# Shaping an antibody Fv against YjcQ

The target is the YjcQ protein of Lysinibacillus, possibly a single domain of it, and the binder is an antibody Fv. All structures and binding effects here come from computation, and none has been measured at the bench.

Target sequence: MNKETIEKRKDLRMHLLIHLYEHYFKNKDKARYLRMKTEDIIADSETELAYKYLVDKGFVKNQSTSSITTLIITVDGIDFLESHILN

Starting design: VH: QVQLVQSGGEVKKPGASVKVSCKASGYTQTIGHLSWVRQAPGQGLEWMGWIRPLTGAANYEQKFQGRVTMTTDTSTGTAYMELRSLTSDDTAVYYCARPNLEDDDFIDLNILGVWGQGTTVTVSS VL: DIQLTQSPDSLAVSLGERATINCKSSQSLLDSDDNENYLAWYQQKPGQPPKLLIYWASKRASGVPDRFSGSGSGTDFTLTISSLQAEDVAVYYCQQTFTTLATFGGGTKVDIK

A model of the two together, with the target as the first chain:
């Protein structure tokens, strides 16, 4: 395990969380959930692990069927991102 | 607004390899796929596979397994598709394409809203 | 593997008339969890890359004229150009996005009669 791998995983988690944050606040008149095919998440183990980390951390809530995964940033995820950016 | 700019056309002999580049101008990284599609002269579109730039994960159509490698260089925002052991059947225009992920509550990573201009590869003796 | 069959292979239509293009899938593209059909349509003019017209069977991409509409469900899908314009001369392709590795139909060439 090297430093570059750790940094890439941290960067991936941040990109995914930022995307859900931006979606949450951009779509005032639509559902604040982001939906994608479950297959698109599980086809890439790093992406799957990154979302699982965010869910386990309490920053993202998900619901998955065999075909559709629904994702939304939580208040804790929002607070984390805003604190991280401001500091 | 994102544009995909591809490398110039190439002429190759059978048995050689070709490496086509695709660089995003404007916005850089997305969570989606960068897909490669080819089109032989007078023929339809043929899906080759995709790479996910953020993770390097790639998935290839069976017909290209073992002959194709898709990579990215995140420092330059450039993706590459290398096709090896070329035959005349590989003469085609090669496109990179990706989704436009901006205004929906659903992400479909295989919808190709942004296309490169294409790279002509000619394989001849 | 999901196979897409387009018909007809080519079509000649008078200016201002309706053009109808069909795409048939070897298996259903309807997802029972969200009730969406995972089919897209592309337009390709000579010497140009393809351009997205329709996704999810009926949703028009940004900037695409109202004369383009998509319909159908399950295995049978239709692209309709309600009033053909000169700039609509092109080859049209359907694409399934139901699976992670998508597939294209064989294309339908539309010309002016």
């Amino acid at each position: 395990m090297n430093k570059e791998t750790i940094e890439k995983r941290k960067d991936l988690r941040m990109h995914l969380l930022i995307h859900l944050y931006e979606h949450y606040f951009k779509n005032k008149d639509k559902a604040r959930y982001l939906r994608m095919k479950t297959e698109d998440i599980i086809a890439d183990s790093e992406t799957e692990l990154a979302y699982k980390y965010l869910v386990d951390k309490g920053f993202v809530k998900n619901q998955s069927t065999s075909s559709i995964t629904t994702l939304i940033i939580t208040v804790d995820g929002i607070d984390f991102l805003e604190s991280h950016i401001l500091n | 607004q994102v544009q995909l700019v591809q490398s110039g056309g190439e002429v190759k002999k059978p048995g050689a390899s070709v490496k086509v580049s695709c660089k995003a101008s404007g916005y850089t990284q997305t969570i989606g796929h960068l897909s490669w599609v080819r089109q032989a002269p007078g023929q339809g579109l043929e899906w080759m596979g995709w790479i996910r730039p953020l993770t390097g994960a790639a998935n290839y159509e069976q017909k290209f397994q073992g002959r194709v490698t898709m990579t990215t260089d995140t420092s330059t925002g450039t993706a590459y598709m290398e096709l090896r052991s070329l035959t005349s059947d590989d003469t085609a225009v090669y496109y990179c394409a990706r989704p436009n992920l901006e205004d929906d509550d659903f992400i479909d990573l295989n919808i190709l809203g942004v296309w490169g201009q294409g790279t002509t590869v000619t394989v001849s003796s | 593997d999901i196979q897409l069959t387009q018909s007809p292979d080519s079509l000649a239509v008078s200016l201002g008339e309706r053009a109808t293009i069909n795409c048939k899938s070897s298996q259903s593209l309807l997802d029972s969890d969200d009730n969406e059909n995972y089919l897209a349509w592309y337009q390709q003019k000579p010497g140009q890359p393809p351009k997205l017209l329709i996704y999810w069977a009926s949703k028009r991409a940004s900037g695409v004229p109202d004369r383009f509409s998509g319909s159908g469900s399950g295995t049978d899908f239709t692209l309709t150009i309600s009033s053909l314009q000169a700039e609509d001369v092109a080859v049209y392709y359907c694409q399934q996005t139901f699976t992670t590795l998508a597939t294209f139909g064989g294309g339908t060439k539309v010309d002016i009669k």

Numbering runs sequentially along each chain. Binder residues are marked VH or VL, and unmarked residues belong to the target.

In the starting design, VH Ile31 and VH Leu54 rest on a helix bearing Leu12, His15, Leu16 and His19. VH Arg52 and VH Thr55 engage Asp44. CDR-H3 pairs with the target strand around Arg35, while CDR-L1 reaches the loop from Thr65 to Ser67 and CDR-L3 meets Lys37 and Glu39. This design is our first lead.

## 1. CDR-H2, CDR-L1 and CDR-L3

What happens with VH Arg52→Trp / VH Thr55→Ile / VL Asp31→Pro / VL Phe98→Gly?

Result: The variant is predicted to weaken binding. VH Trp52 lies against Leu12 and Thr47, without arginine's salt bridge to Asp44 or hydrogen bond to the Asp40 backbone. The other changes remove hydrogen bonds to Asp44, Ser67 and Lys37, respectively. A new salt bridge from VH Asp108 to Lys37 apparently cannot offset these polar losses.

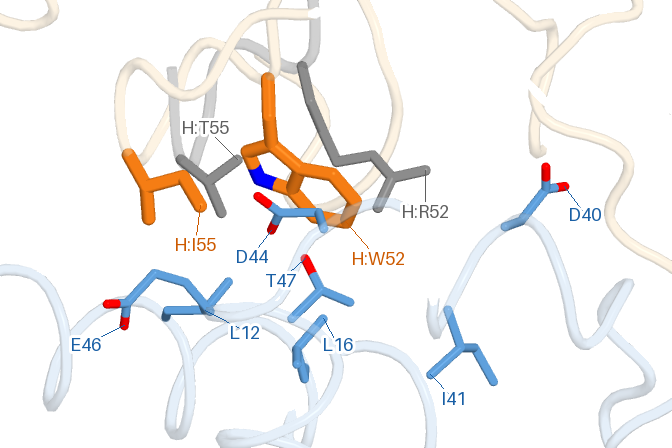
VH Arg52→Trp / VH Thr55→Ile near Leu12, Asp40 and Asp44, with old side chains gray, new ones orange and target residues blue. Only one of the repeated predictions is pictured each time, with dashes for its possible hydrogen bonds; some don't hold up in repeat predictions, and the text doesn't count them.

## 2. VL position 100

How does VL Thr100→Gln in CDR-L3 fare?

Result: It is predicted to be advantageous and becomes the current lead. Threonine hydrogen-bonds to Glu39, whereas the longer glutamine lies along Glu39 and bonds to Asp40, so reach may be what helps. VL Phe98 loses its bond to Lys37, but VH gains links to His15, His19 and Lys37.

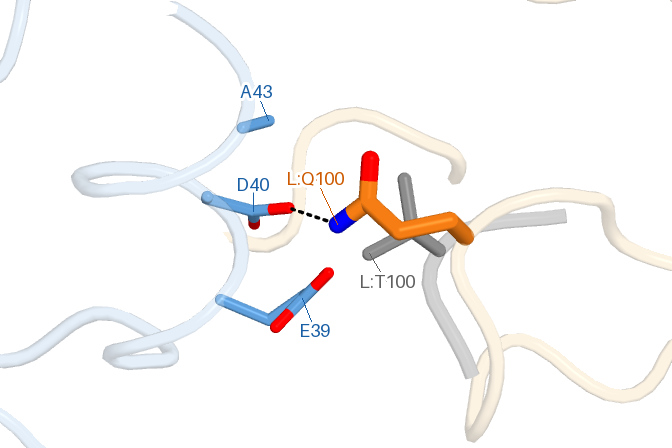
VL Thr100→Gln beside Glu39, Asp40 and Ala43.

## 3. VH position 33

What does VH His33→Arg do in CDR-H1?

Result: This is a poorer predicted binder than the current lead. Histidine only grazes Asp40, and arginine makes a salt bridge with it, but VH Arg52 loses its bond to the Asp40 backbone. The two arginines may compete for one site.

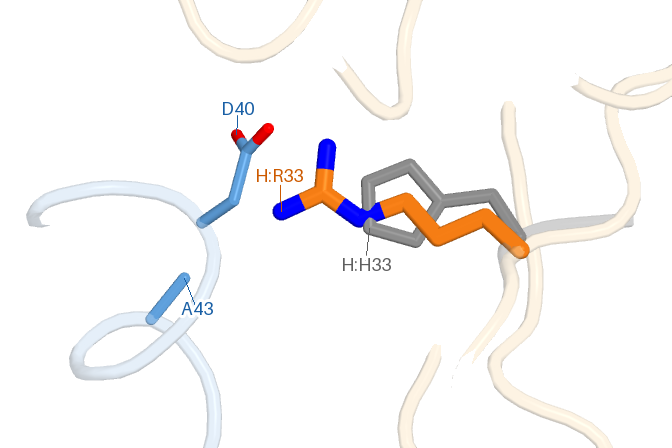
VH His33→Arg near Asp40 and Ala43.

## 4. VH position 104

Does VH Asp104→Glu in CDR-H3 make a difference?

Result: The change is predicted to be tolerated, with no clear gain, and is not kept. Either acid merely brushes His23, Lys30 and Leu34, which may explain the indifference, although VH Ile107 does gain a backbone bond to Lys37.

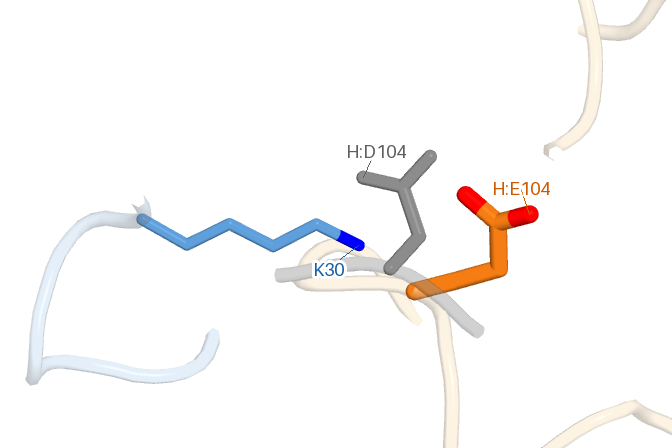
VH Asp104→Glu near Lys30.

## 5. CDR-H2, CDR-H3 and CDR-L1

What about VH Leu54→Tyr / VH Thr55→Pro / VH Asp105→Glu / VL Asp31→Asn?

Result: The variant scores far below the current lead. VH Tyr54 trades His15 for Lys8, and VH Pro55 keeps Glu46 but leaves Leu12 and Asp44. VH Glu105 still bonds to Arg35, and VL Asn31 to Ser67, while VH Tyr27 loses its bond to His15. A disturbed CDR-H2 fit is plausible, though no change is isolated.

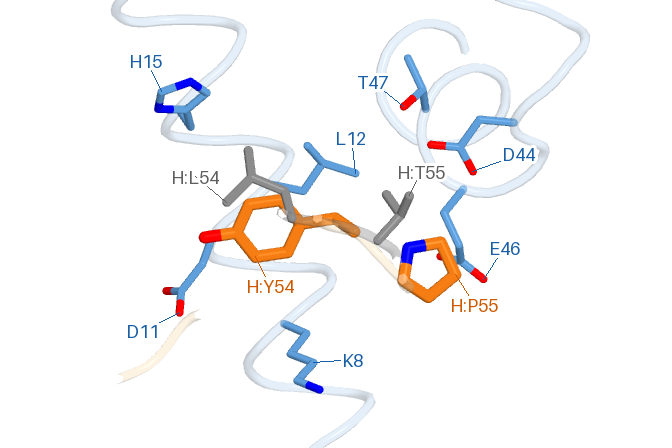
VH Leu54→Tyr / VH Thr55→Pro near Lys8, Leu12, His15, Asp44 and Glu46.

## 6. VH position 54

How does VH Leu54→Ile compare?

Result: It is predicted to destabilize the complex. Isoleucine keeps leucine's contacts with Leu12 and His15 and adds Asp11, so the contacts do not explain the loss. Branching closer to the backbone may suit this spot less well.

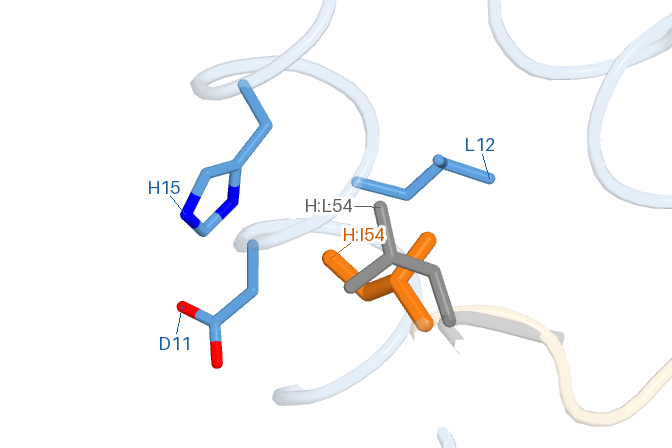
VH Leu54→Ile against Asp11, Leu12 and His15.

## 7. CDR-H3 and CDR-L1

What follows from VH Asp104→Glu / VH Phe106→Tyr / VL Asp31→Gly / VL Asp34→Asn?

Result: The set is predicted to strengthen binding, and all four changes enter the current lead. VH Glu104 stays peripheral. VH Tyr106 keeps Arg35 but releases Met36, which VH Ile107 picks up along with a backbone bond to Lys37. VL Gly31 gives up a bond to Ser67, while VL Asn34 now touches Ser67 as well as Ile68.

Closer strand pairing may contribute, but that same backbone bond brought no clear gain in variant 4. Credit belongs to the combination.

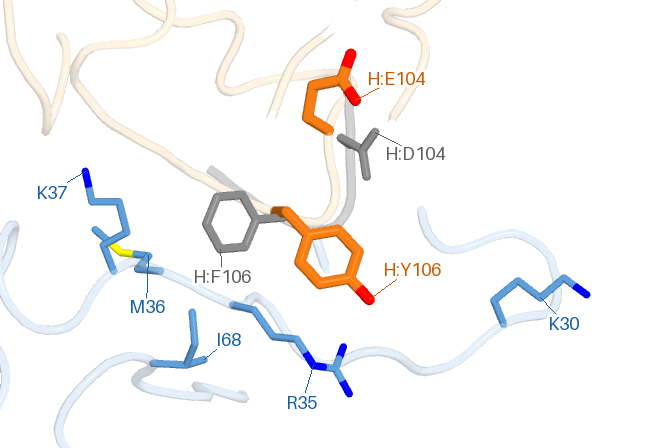
VH Phe106→Tyr / VH Asp104→Glu near Lys30, Arg35, Met36 and Lys37.

## 8. CDR-H2, CDR-H3 and CDR-L1

How does the complex respond to VH Thr55→Leu / VH Tyr106→His / VH Leu109→Ile / VL Tyr38→Asp?

Result: The variant is predicted to be severely damaging. It cannot be placed reliably, so its contacts are unknown. The original residues touch Asp44, Arg35, Asp40 and Lys37, respectively, and leucine lacks the hydroxyl that VH Thr55 offers Asp44. Disturbing so many sites together may be too much.

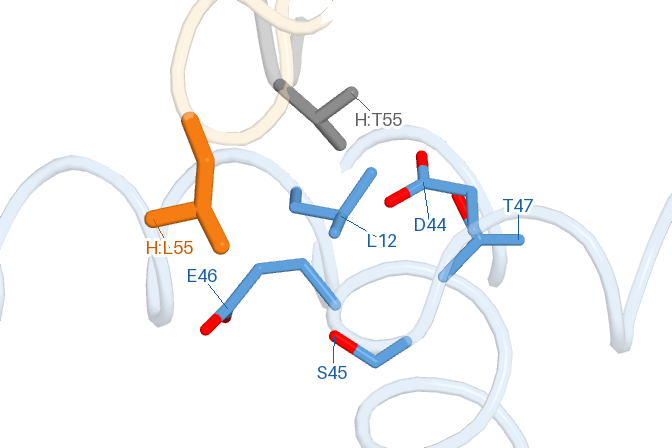
VH Thr55→Leu near Leu12, Asp44 and Glu46, with the variant laid onto the earlier design's pose.

## 9. CDR-H1, CDR-H3 and CDR-L1

Where does VH Gln29→Phe / VH Asp105→Gly / VH Leu109→Glu / VL Gly31→Leu take us?

Result: It scores below the current lead. VH Glu109 replaces leucine's packing and backbone bond at Asp40 with a nearby like charge, which probably repels. VH Gly105 keeps the backbone pairing with Arg35 but loses His23. VH Phe29 finds no lasting partner, while VL Leu31 reaches Ile68. The binder also shifts, pulling VH Tyr27 off His15 and VH Leu101 off His19.

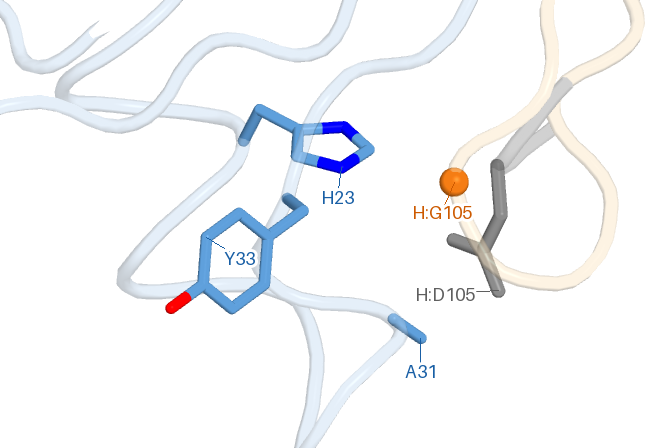
VH Asp105→Gly near His23, Ala31 and Tyr33.

## 10. Along CDR-H3

What comes of VH Leu101→Tyr / VH Glu102→Arg / VH Tyr106→Asp / VH Leu109→Ile?

Result: This is a far poorer predicted binder, with no dependable binding position. In the current lead, VH Leu101 holds His19, VH Glu102 skims Lys26, VH Tyr106 lies on Arg35 and VH Leu109 meets Asp40. Changing sizes and charges throughout the loop may spoil its fit.

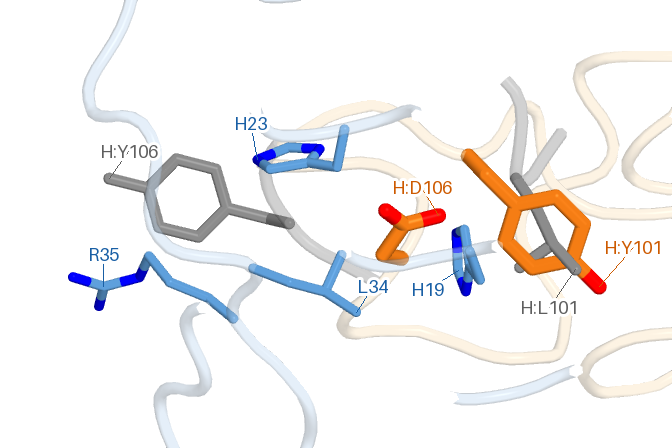
VH Leu101→Tyr / VH Tyr106→Asp near His19, His23, Leu34 and Arg35.

## 11. VH position 52

What is the effect of VH Arg52→Tyr?

Result: Binding is predicted to weaken sharply. Arginine forms a salt bridge with Asp44 and hydrogen-bonds to Thr47 and the Asp40 backbone. Tyrosine makes only glancing contact with Leu16, Asp44 and Thr47, and VH Leu101 loses its bond to His19. As variant 1 also suggests, a neutral ring seems a poor substitute for a positive hydrogen-bond donor in this acidic patch.

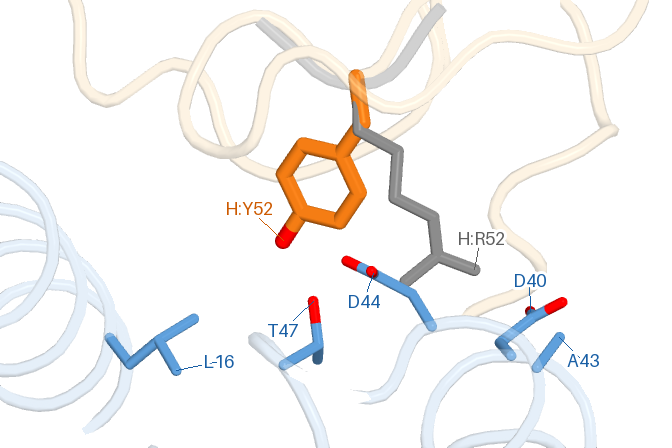
VH Arg52→Tyr near Leu16, Asp40, Asp44 and Thr47.

## 12. CDR-H2, CDR-H3 and CDR-L1

What should we expect from VH Thr55→Tyr / VH Leu101→His / VL Asp33→His / VL Tyr38→Arg?

Result: They are predicted to destabilize the complex greatly, leaving its arrangement uncertain. In the current lead, VL Asp33 hydrogen-bonds to Thr65, Ser66 and Ser67, a network histidine may not reproduce. VL Arg38 could repel Lys37, which tyrosine rests against, and the VH changes alter residues that hold Asp44 and His19. Any of these could contribute.

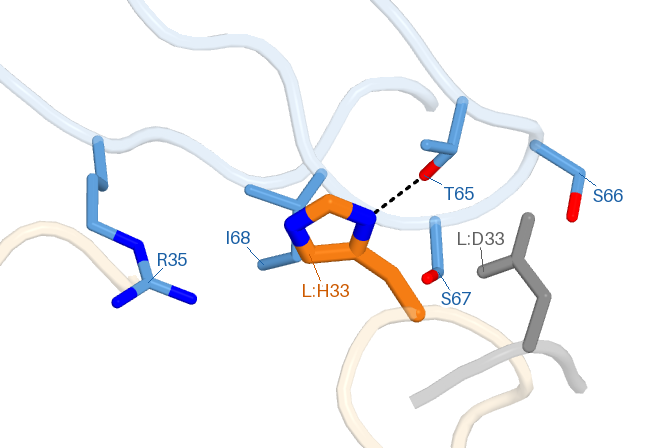
VL Asp33→His beside Thr65, Ser66 and Ser67.

## 13. VL position 100

How does VL Gln100→Thr perform in the current lead?

Result: It scores lower. Threonine bonds to Glu39 but gives up glutamine's bond to Asp40 and contact with Ala43, and VH Tyr27 leaves His15. This agrees with variant 2, supporting the longer amide in both backgrounds.

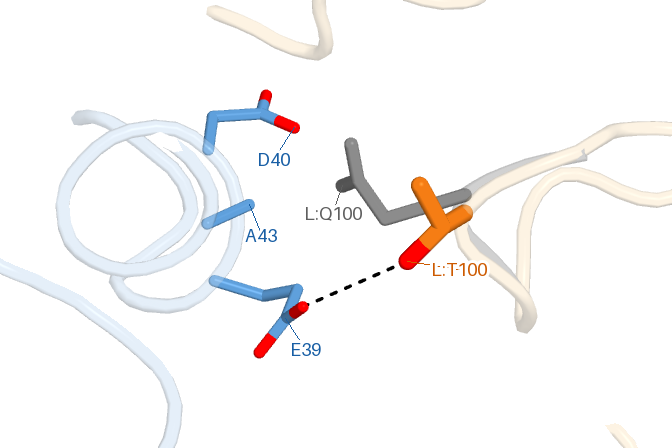
VL Gln100→Thr beside Glu39, Asp40 and Ala43.

## 14. CDR-H2, CDR-H3 and CDR-L1

What happens with VH Thr55→Ala / VH Asp108→Ser / VL Gly31→Asn / VL Ser32→Gly?

Result: The set is predicted to be highly damaging, and no trustworthy pose emerges. It removes the hydroxyl that bonds to Asp44, the acid that pairs with Lys37, and the serine that bonds to Ser66 and Ser67. VL Asn31 also adds bulk near Ser67. The combined loss of polar anchors is a likely cause.

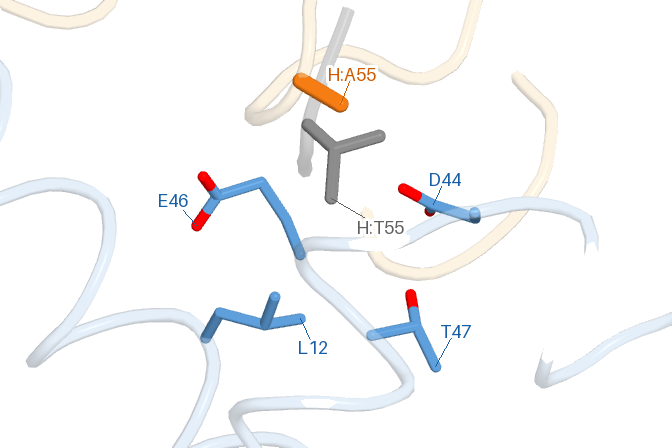
VH Thr55→Ala near Leu12, Asp44 and Glu46.

## 15. VL position 99

What does VL Thr99→Ser do in CDR-L3?

Result: It scores about level with the current lead and is not kept. Neither residue makes sustained contact with the target, so removing a methyl group probably matters little.

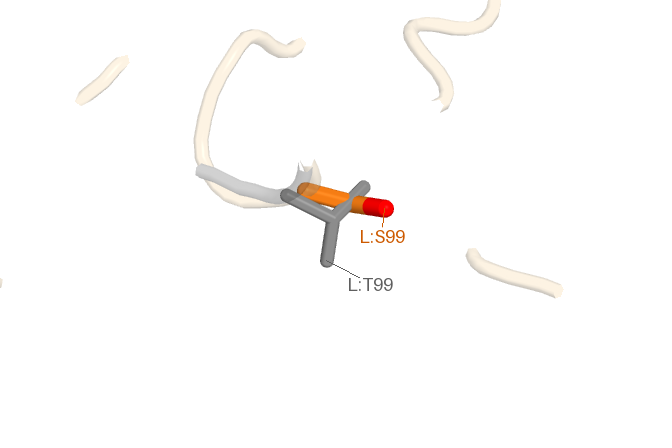
VL Thr99→Ser, with no target residue close enough to draw.

## The final design

Variant 7 is the best overall, carrying VH Asp104→Glu / VH Phe106→Tyr / VL Asp31→Gly / VL Asp34→Asn / VL Thr100→Gln. It is a better predicted binder than the start, and its interface is modelled with moderate confidence.

Final design: VH: QVQLVQSGGEVKKPGASVKVSCKASGYTQTIGHLSWVRQAPGQGLEWMGWIRPLTGAANYEQKFQGRVTMTTDTSTGTAYMELRSLTSDDTAVYYCARPNLEDEDYIDLNILGVWGQGTTVTVSS VL: DIQLTQSPDSLAVSLGERATINCKSSQSLLGSDNNENYLAWYQQKPGQPPKLLIYWASKRASGVPDRFSGSGSGTDFTLTISSLQAEDVAVYYCQQTFTQLATFGGGTKVDIK

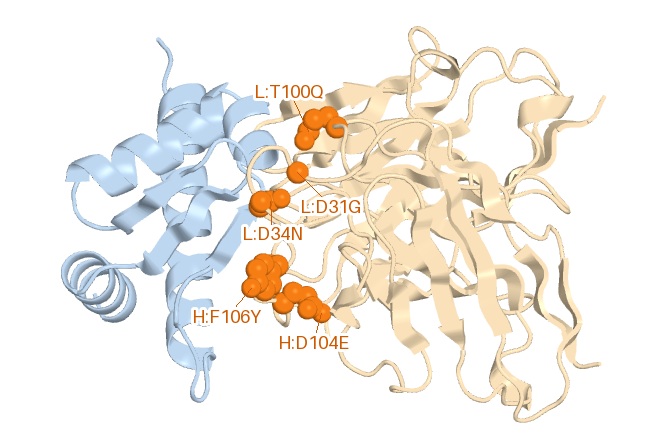
The whole final complex, with the target pale blue, the binder pale orange and side chains that differ from the start as orange spheres.

## What this target wants

The predictions most clearly favor arginine at VH 52 for Asp40 and Asp44, leucine at VH 54 against Leu12 and His15, and glutamine at VL 100 to reach Asp40. Single changes support each choice.

The favored design also pairs the backbones of VH Asp105 and VH Ile107 with the strand from Arg35 to Lys37. It places an acid at VH 108 for Lys37, aromatics at VH 106 and VL 38, leucines at VH 101 and 109, and small polar side chains at VH 55, VL 32 and VL 33. Evidence here is weaker, since these positions change only in combination or not at all.

The predictions disfavor aromatics at VH 52, isoleucine at VH 54, arginine at VH 33 and, less certainly, an acid at VH 109 beside Asp40. They leave room for conservative changes at VH 104 and VL 99.